The target is a DUF3617 family protein from Alphaproteobacteria: MFGQLRPGTWGIRERGEDRARRVCLRSERDLVQLRHRGQSCRRIVIEDNASAATIQYSCGGSGYGRTSIRRESPDLVQLRTDGFDGGAPFSFEAEGRRVGDCR

The starting binder is a nanobody, numbered sequentially along its chain: QVQLQESGGGLVQAGGSLRLSCAASGRTSGRDFMGWFRQAPGKEREFVTAIIFIGDITNYADSVKGRFTISRDNAKNTAYLQMNSLKPEDTAVYYCAGNEYPPGFSRPMKIYWGQGTQVTVSS

The two are predicted to dock like this:
């Protein structure tokens, strides 16, 4: 699935939020670890096919996440992520859309 | 629907031990984890430990690592927290948490909380 996405800068907008957060898509981690960005976490692939993926990741005491991603086009994904960040549970959907090149 | 029941809390002297249990009941599908959070009076709830079922991964907060051990009995749908070398700082209400993860992309994960069990560590 991740090889089917165009490289570049992606805007990630959580459902209910006005602002998208921008990331340069360098690896699947940039779409998967939305509450644990920049952390080196242990990952397990639960499912990965041409149109969808589900990745579990664990960051020790910093928390855990499970992210499901569905590819609608090379420039557009829908994601669902659930877990906890320290003591704070999170559960949300987001849309990822390619908006340009990385610098 | 998942229901979680904690047991094993109580009063113990510093340096002592307690074992908490969290029994899950009800029909469940796609459960990812079980674990404990705790909340002391006037403080925010904090993560203590969890076991993540795929990969059998155990996570611990730094404050409890080496003293607390999480385990599970899958046949009984029960997680256990062995708490050793207890300190007054461990005094809190301990909440069991778990999830139910329905199949399908658009279905939200549900997080379930137990009622809490009081752990009091006297000096």
């Amino acid at each position: 699935m991740f090889g089917q996405l165009r490289p570049g800068t992606w805007g990630i907008r959580e459902r209910g939020e006005d602002r998208a957060r921008r990331v340069c898509l360098r690896s699947e981690r940039d779409l998967v670890q939305l509450r644990h960005r920049g952390q080196s976490c242990r990952r397990i692939v639960i499912e990965d096919n041409a149109s969808a993926a589900t990745i579990q990741y664990s960051c020790g005491g910093s928390g855990y996440g499970r992210t499901s991603i569905r590819r609608e086009s090379p420039d557009l994904v829908q994601l669902r992520t659930d877990g906890f960040d320290g003591g704070a549970p999170f559960s949300f959907e987001a849309e990822g859309r390619r908006v340009g090149d990385c610098r | 629907q998942v229901q979680l029941q904690e047991s094993g809390g109580g009063l113990v002297q510093a340096g002592g031990s307690l074992r908490l249990s969290c029994a899950a009941s009800g029909r469940t599908s796609g459960r990812d984890f079980m674990g404990w959070f705790r909340q002391a009076p006037g403080k925010e709830r904090e993560f203590v430990t969890a076991i993540i079922f795929i990969g059998d991964i155990t996570n611990y907060a730094d404050s409890v690592k080496g003293r607390f051990t999480i385990s599970r009995d899958n046949a009984k749908n029960t997680a256990y927290l062995q708490m050793n070398s207890l300190k007054p700082e461990d005094t809190a209400v301990y909440y069991c948490a778990g999830n139910e993860y329905p199949p399908g992309f658009s279905r939200p994960m549900k997080i379930y909380w137990g009622q809490g069990t009081q752990v009091t560590v006297s000096s």

All structures and effects described here are computed predictions, and none has been confirmed by experiment.

What happens with I52V, I54Y and Y101I? In the starting binder, our first reference, I52 touches target Q56 and Y64. I54 meets target I44 and I46 and makes a backbone hydrogen bond to Q56, while Y101 lies against target R66 and hydrogen-bonds to S68.

The modelled interaction gets weaker, so the reference stays. The mutant cannot be placed reliably on the target, and no single replacement can be blamed.

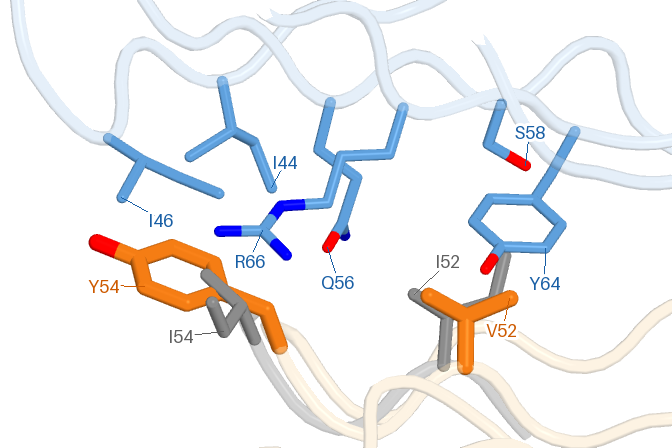
I54Y and I52V near target I44, I46, Q56 and Y64, with old side chains gray, new ones orange and target residues blue. The close-ups each come from a single predicted structure, whose polar contacts are dashed; only those that persist from model to model count as bonds in the text.

In CDR3, F105 rests on target S68, I69, R70, Q78 and L79. What does F105I do?

Predicted strength is about the same, and the reference is kept. I105 makes no lasting contact, which suggests that the phenylalanine contributes little despite its many neighbours.

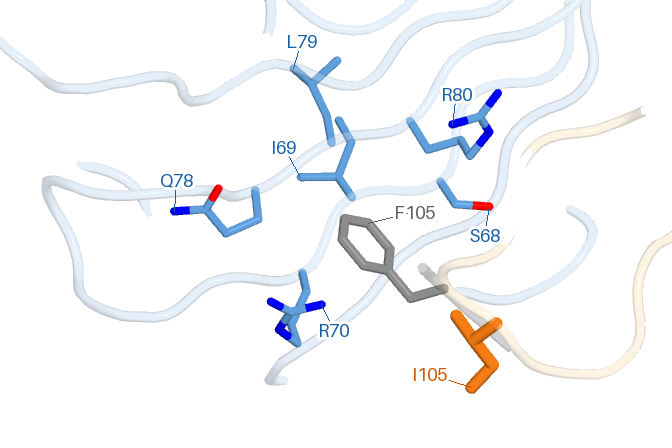
F105I beside target S68, R70 and Q78.

G55 grazes target I44, and Y101 contacts target R66 and S68. How does a mutant with G55D and Y101F compare?

The modelled interaction holds level, leaving the reference in place. D55 also just grazes target I44, F101 lies against target R66 and D82, and binder I54 loses its backbone bond to target Q56. The tyrosine hydroxyl seems dispensable, though opposing effects could cancel.

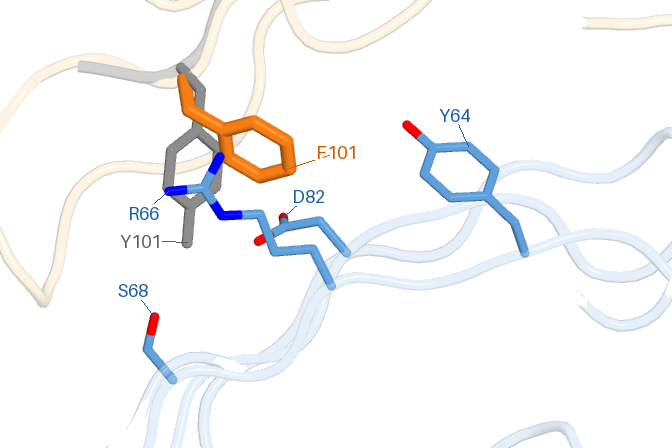
Y101F among target Y64, R66, S68 and D82.

What if G55D, at the edge of target I44, comes instead with F105L, on the target patch around S68 and Q78?

This pair weakens the modelled interaction and is dropped. No dependable pose emerges, so contacts cannot explain why.

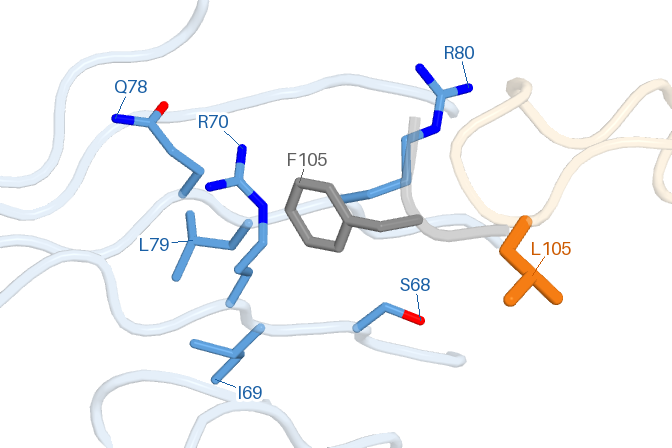
F105L overlaid on the reference pose, near target S68, R70 and Q78.

Now F105L, on that same patch, is paired with R31L, at a CDR1 position with no steady target contact. What follows?

The modelled interaction gets stronger, and this mutant becomes the reference. L31 stays off the target, while L105 sits on target S68, R70 and Q78. Binder N99 gains a hydrogen bond to target Y64, and binder Y101 and M109 form new contacts with target D82, although binder D32 and I52 lose some. The interface may be resettling, but given the previous result, leucine at 105 cannot take sole credit.

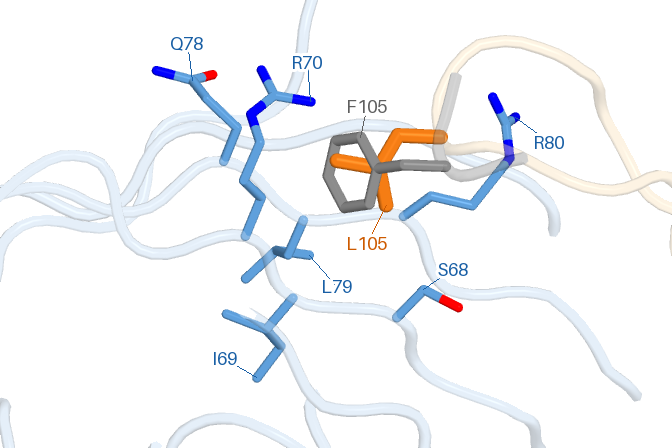
F105L against target S68, R70 and Q78.

N59 hydrogen-bonds to target S58 and touches G60; L105 covers target S68, R70 and Q78. What do N59P and L105D do?

Predicted binding becomes much weaker, and neither is kept. There is no trustworthy pose, but proline cannot reproduce the asparagine's side-chain hydrogen bond, and aspartate may be costly to bury where leucine sat.

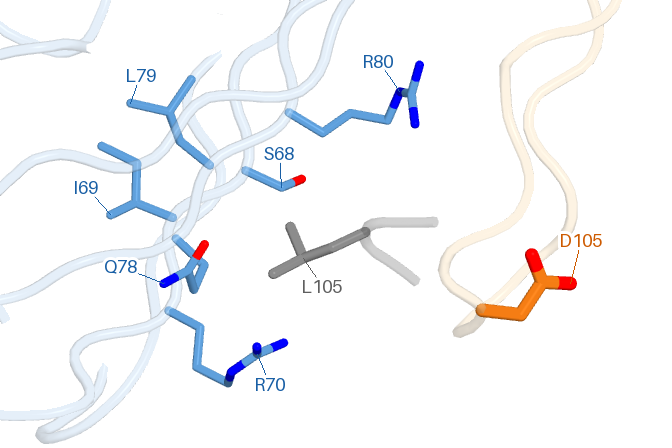
L105D overlaid on the reference pose, near target S68, R70 and R80.

I52 touches target Y64, N59 meets target S58 and G60, and I111 lies on target F84 and P89. How do I52Y, N59L and I111L fare together?

They leave the modelled interaction far weaker, so the reference stands. The mutant's placement is uncertain. Crowding by tyrosine and loss of the asparagine's hydrogen bond are both plausible causes.

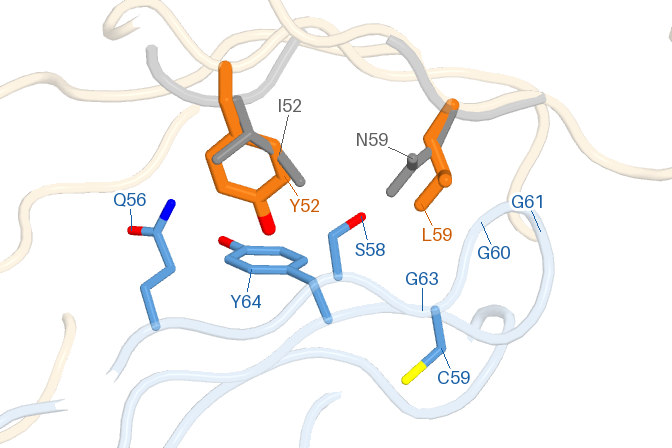
N59L and I52Y overlaid on the reference pose, near target Q56, S58 and Y64.

What comes of F33W and I54V, given that F33 touches target Y64 and I54 touches target I44 and I46?

The result is a weaker modelled interaction, and the mutant is set aside. W33 adds target F84 and a hydrogen bond to D82, but V54 has only a backbone bond to target Q56. The binder shifts, bringing its D32 near target D82. Charge repulsion and lost hydrophobic packing may outweigh the gains.

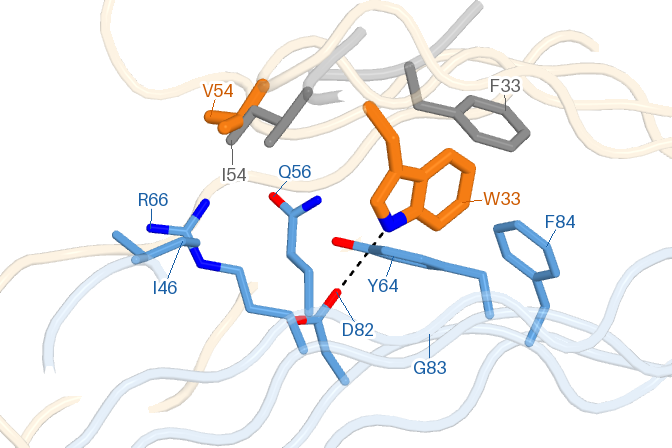
I54V and F33W near target I46, Q56, Y64, D82 and F84.

Y101 now lies against target R66 and D82, hydrogen-bonding to the latter's backbone. What does Y101E do alone?

It sharply weakens the modelled interaction, and tyrosine stays. No reliable pose is found. Glutamate could in principle pair with target R66, but it removes the ring's packing surface and is probably repelled by target D82.

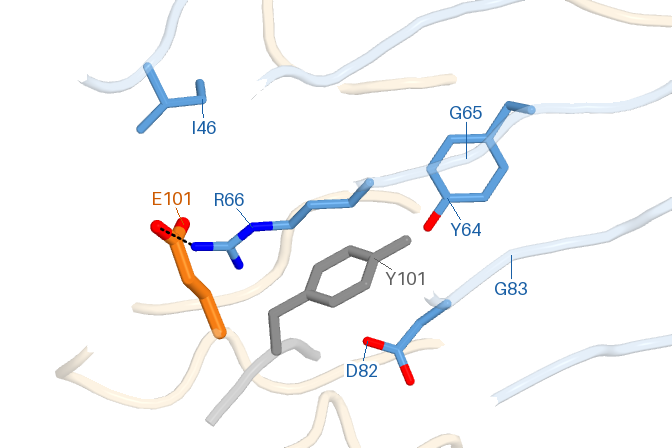
Y101E near target Y64, R66 and D82.

L105 meets target S68, R70 and Q78, while P108 leans on target R80. What is the effect of L105F with P108T?

Predicted binding weakens, and the reference is unchanged. F105 reaches target S68, I69, R70 and R80, but T108 only brushes target R80 and S91. Losing proline's packing and rigidity may matter, though its effect is not isolated.

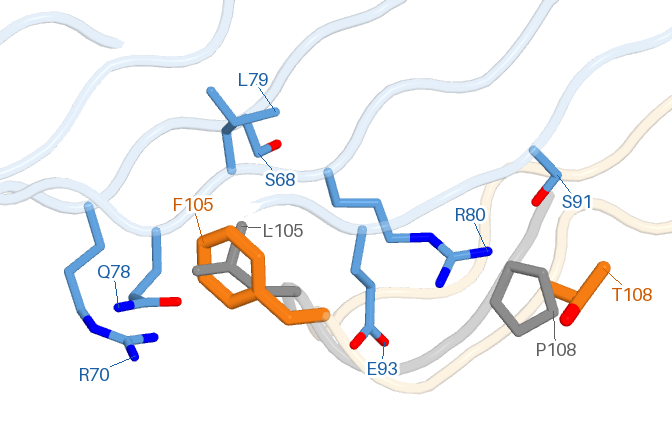
L105F and P108T near target S68, R70, R80 and S91.

What about F33W, Y101V and L105V, replacing residues that respectively touch target Y64, target R66 and D82, and target S68, R70 and Q78?

The modelled interaction gets weaker, and none is carried forward. W33 spreads over target Y64, F84 and P89, but V101 scarcely reaches its neighbours and V105 loses target Q78. As in the earlier tryptophan mutant, the pose shifts and binder D32 approaches target D82. That repulsion and the shortened side chains may both contribute.

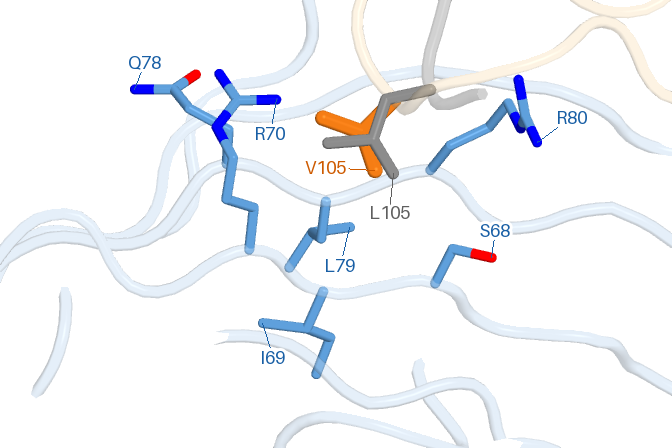
L105V beside target S68, R70 and Q78.

N59 hydrogen-bonds to target S58, and N99 to target Y64. How does the interface respond to N59Y and N99V?

It is predicted to weaken, so both asparagines stay. Y59 rests on target Y64, V99 has no stable contact, and binder M109 loses its backbone bond to target D82. The new packing apparently fails to repay the lost hydrogen bonds.

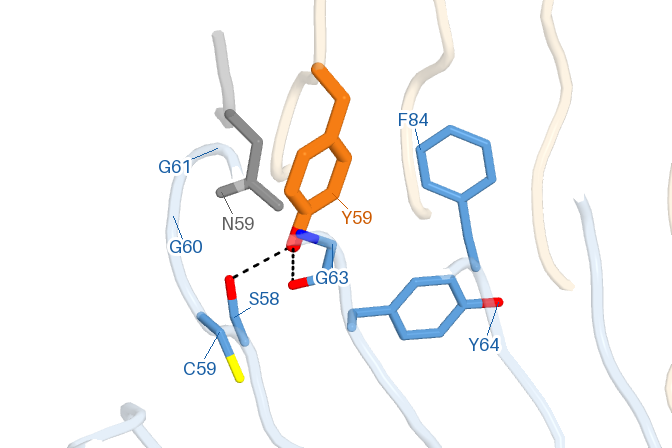
N59Y near target S58, G60 and Y64.

G30 has no steady contact, G55 skims target I44, and Y101 engages target R66 and D82. What do G30S, G55D and Y101F bring?

They strengthen the modelled interaction, giving a new reference. S30 remains free of the target, D55 settles on target I44, and F101 contacts target Y64, R66 and D82. Binder framework residues R45 and F47 gain contacts with target G87 and G86, respectively. Since G55D with Y101F was neutral earlier, the gain may depend on S30 or on the replacements adopted in between.

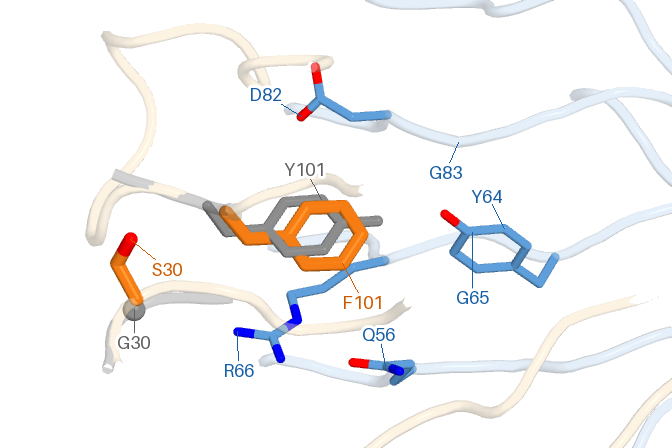
Y101F and G30S, with target Y64, R66 and D82.

D55 touches target I44, F101 spans target Y64, R66 and D82, and L105 now adds a backbone bond to target R80 to its packing. What happens with D55Y, F101M and L105I?

The modelled interaction becomes much weaker, and the reference holds. Y55 touches target I44 and I46, M101 retains only target R66, and I105 keeps the packing without the backbone bond. Binder I54, I57 and M109 also lose contacts. Removing the ring at 101 is a plausible contributor.

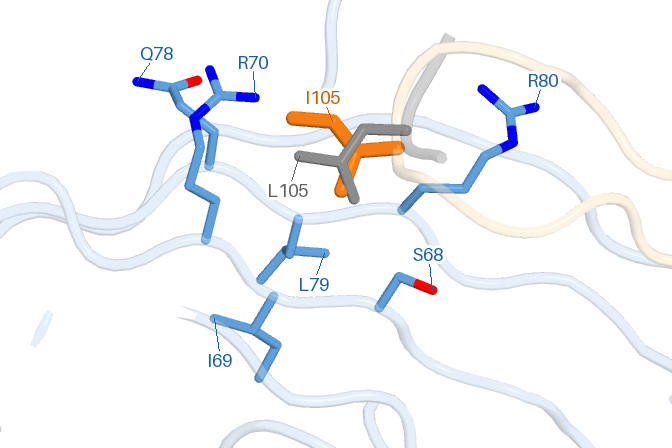
L105I among target S68, R70, Q78 and R80.

With F101 on target Y64, R66 and D82, and R107 making a backbone bond to target R80, how do F101S and R107K fare?

Predicted binding is far weaker, and the mutant is discarded. Its pose is unresolved. Lysine preserves the charge at 107, so serine's loss of packing surface at 101 seems the likelier cause.

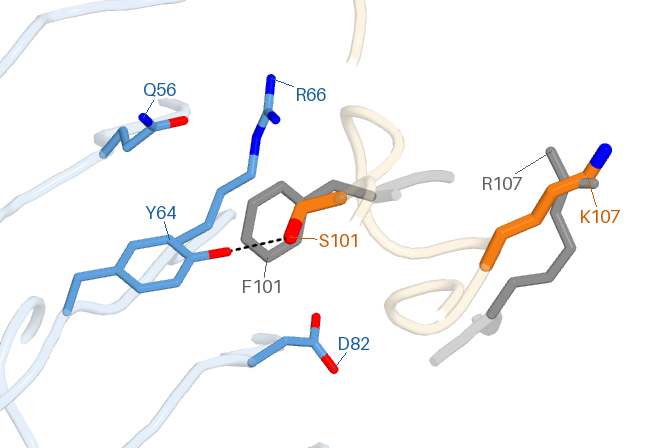
F101S and R107K, with target Y64, R66 and D82.

P102, in CDR3, makes no persistent target contact. What does P102G change?

The modelled interaction grows stronger, and this mutant becomes the reference. G102 has no steady contact either, but binder G104 gains a backbone bond to target S68, and L105 picks up target I69 while losing its bond to target R80. Glycine's flexibility probably lets the loop fit the target's strands better.

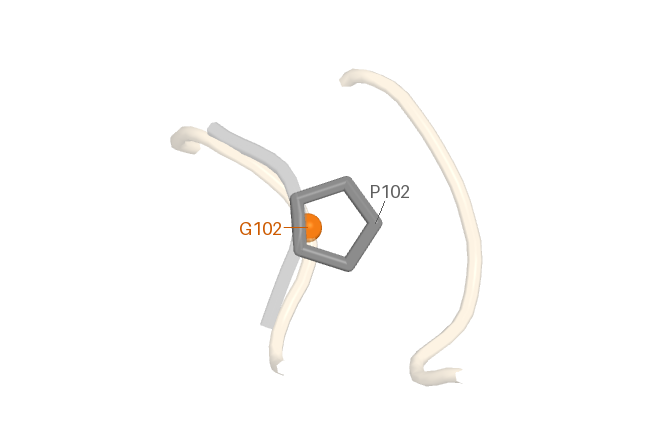
P102G, with no target residue close enough to draw.

In CDR2, I52 only brushes target Q56 and S58, and I57 lies against target R42. What results from I52A and I57T?

A stronger modelled interaction makes this the new reference. A52 just reaches target Q56, while T57 keeps the packing on target R42 and adds a hydrogen bond. Binder A50, N59 and F101 gain contacts with target Y64, G60 and G65, respectively, though binder I54 leaves target I46. Alanine may allow a closer approach and threonine's hydroxyl may suit the arginine, but their shares are unknown.

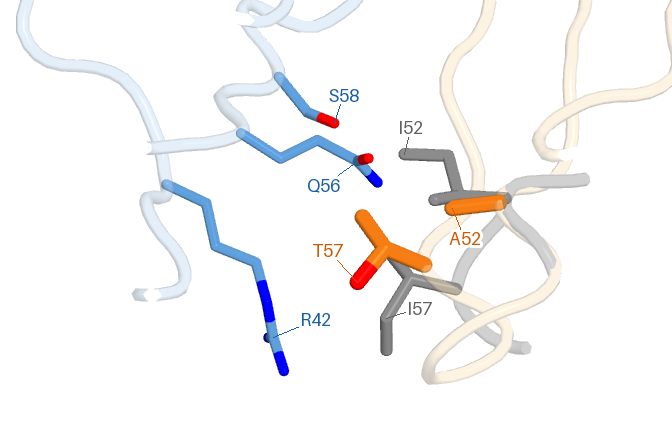
I57T and I52A near target R42, Q56 and S58.

This last mutant is the best overall, with a much stronger predicted interaction than the start and a confidently modelled interface. It carries G30S, R31L, I52A, G55D, I57T, Y101F, P102G and F105L: QVQLQESGGGLVQAGGSLRLSCAASGRTSSLDFMGWFRQAPGKEREFVTAIAFIDDTTNYADSVKGRFTISRDNAKNTAYLQMNSLKPEDTAVYYCAGNEFGPGLSRPMKIYWGQGTQVTVSS

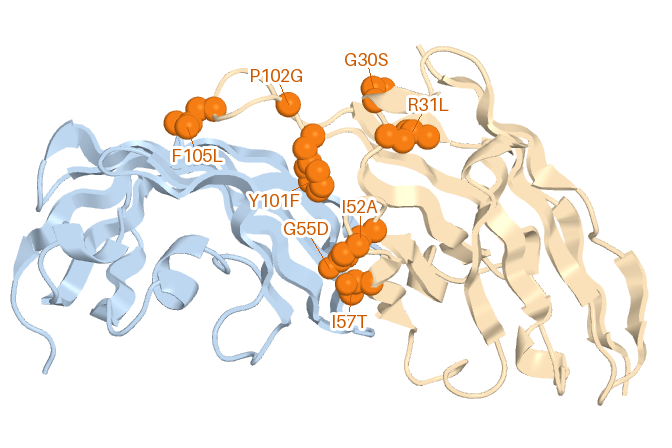
The final complex, with the target pale blue, the binder pale orange and side chains that differ from the start as orange spheres.

On this target's face of strands, the predictions favor an aromatic ring at binder 101 over target Y64, R66 and D82, a flexible glycine at 102, and leucine at 105 on the patch around target S68 and Q78. They favor polar partners elsewhere: N59 for target S58, N99 for target Y64, T57 and a salt-bridging D55 for target R42, and D32 for target R66. A small residue fits at binder 52, while hydrophobic I54 covers target I44, and binder F37, I111 and W113 gather around target F84.

The predictions disfavor losing the ring at 101, especially to glutamate. Mutants that replace the hydrogen-bonding asparagines, enlarge 33 to tryptophan or put aspartate at 105 also fare worse. Because most replacements come in groups, the firmest lessons are to favor glycine over proline at 102 and to avoid glutamate at 101.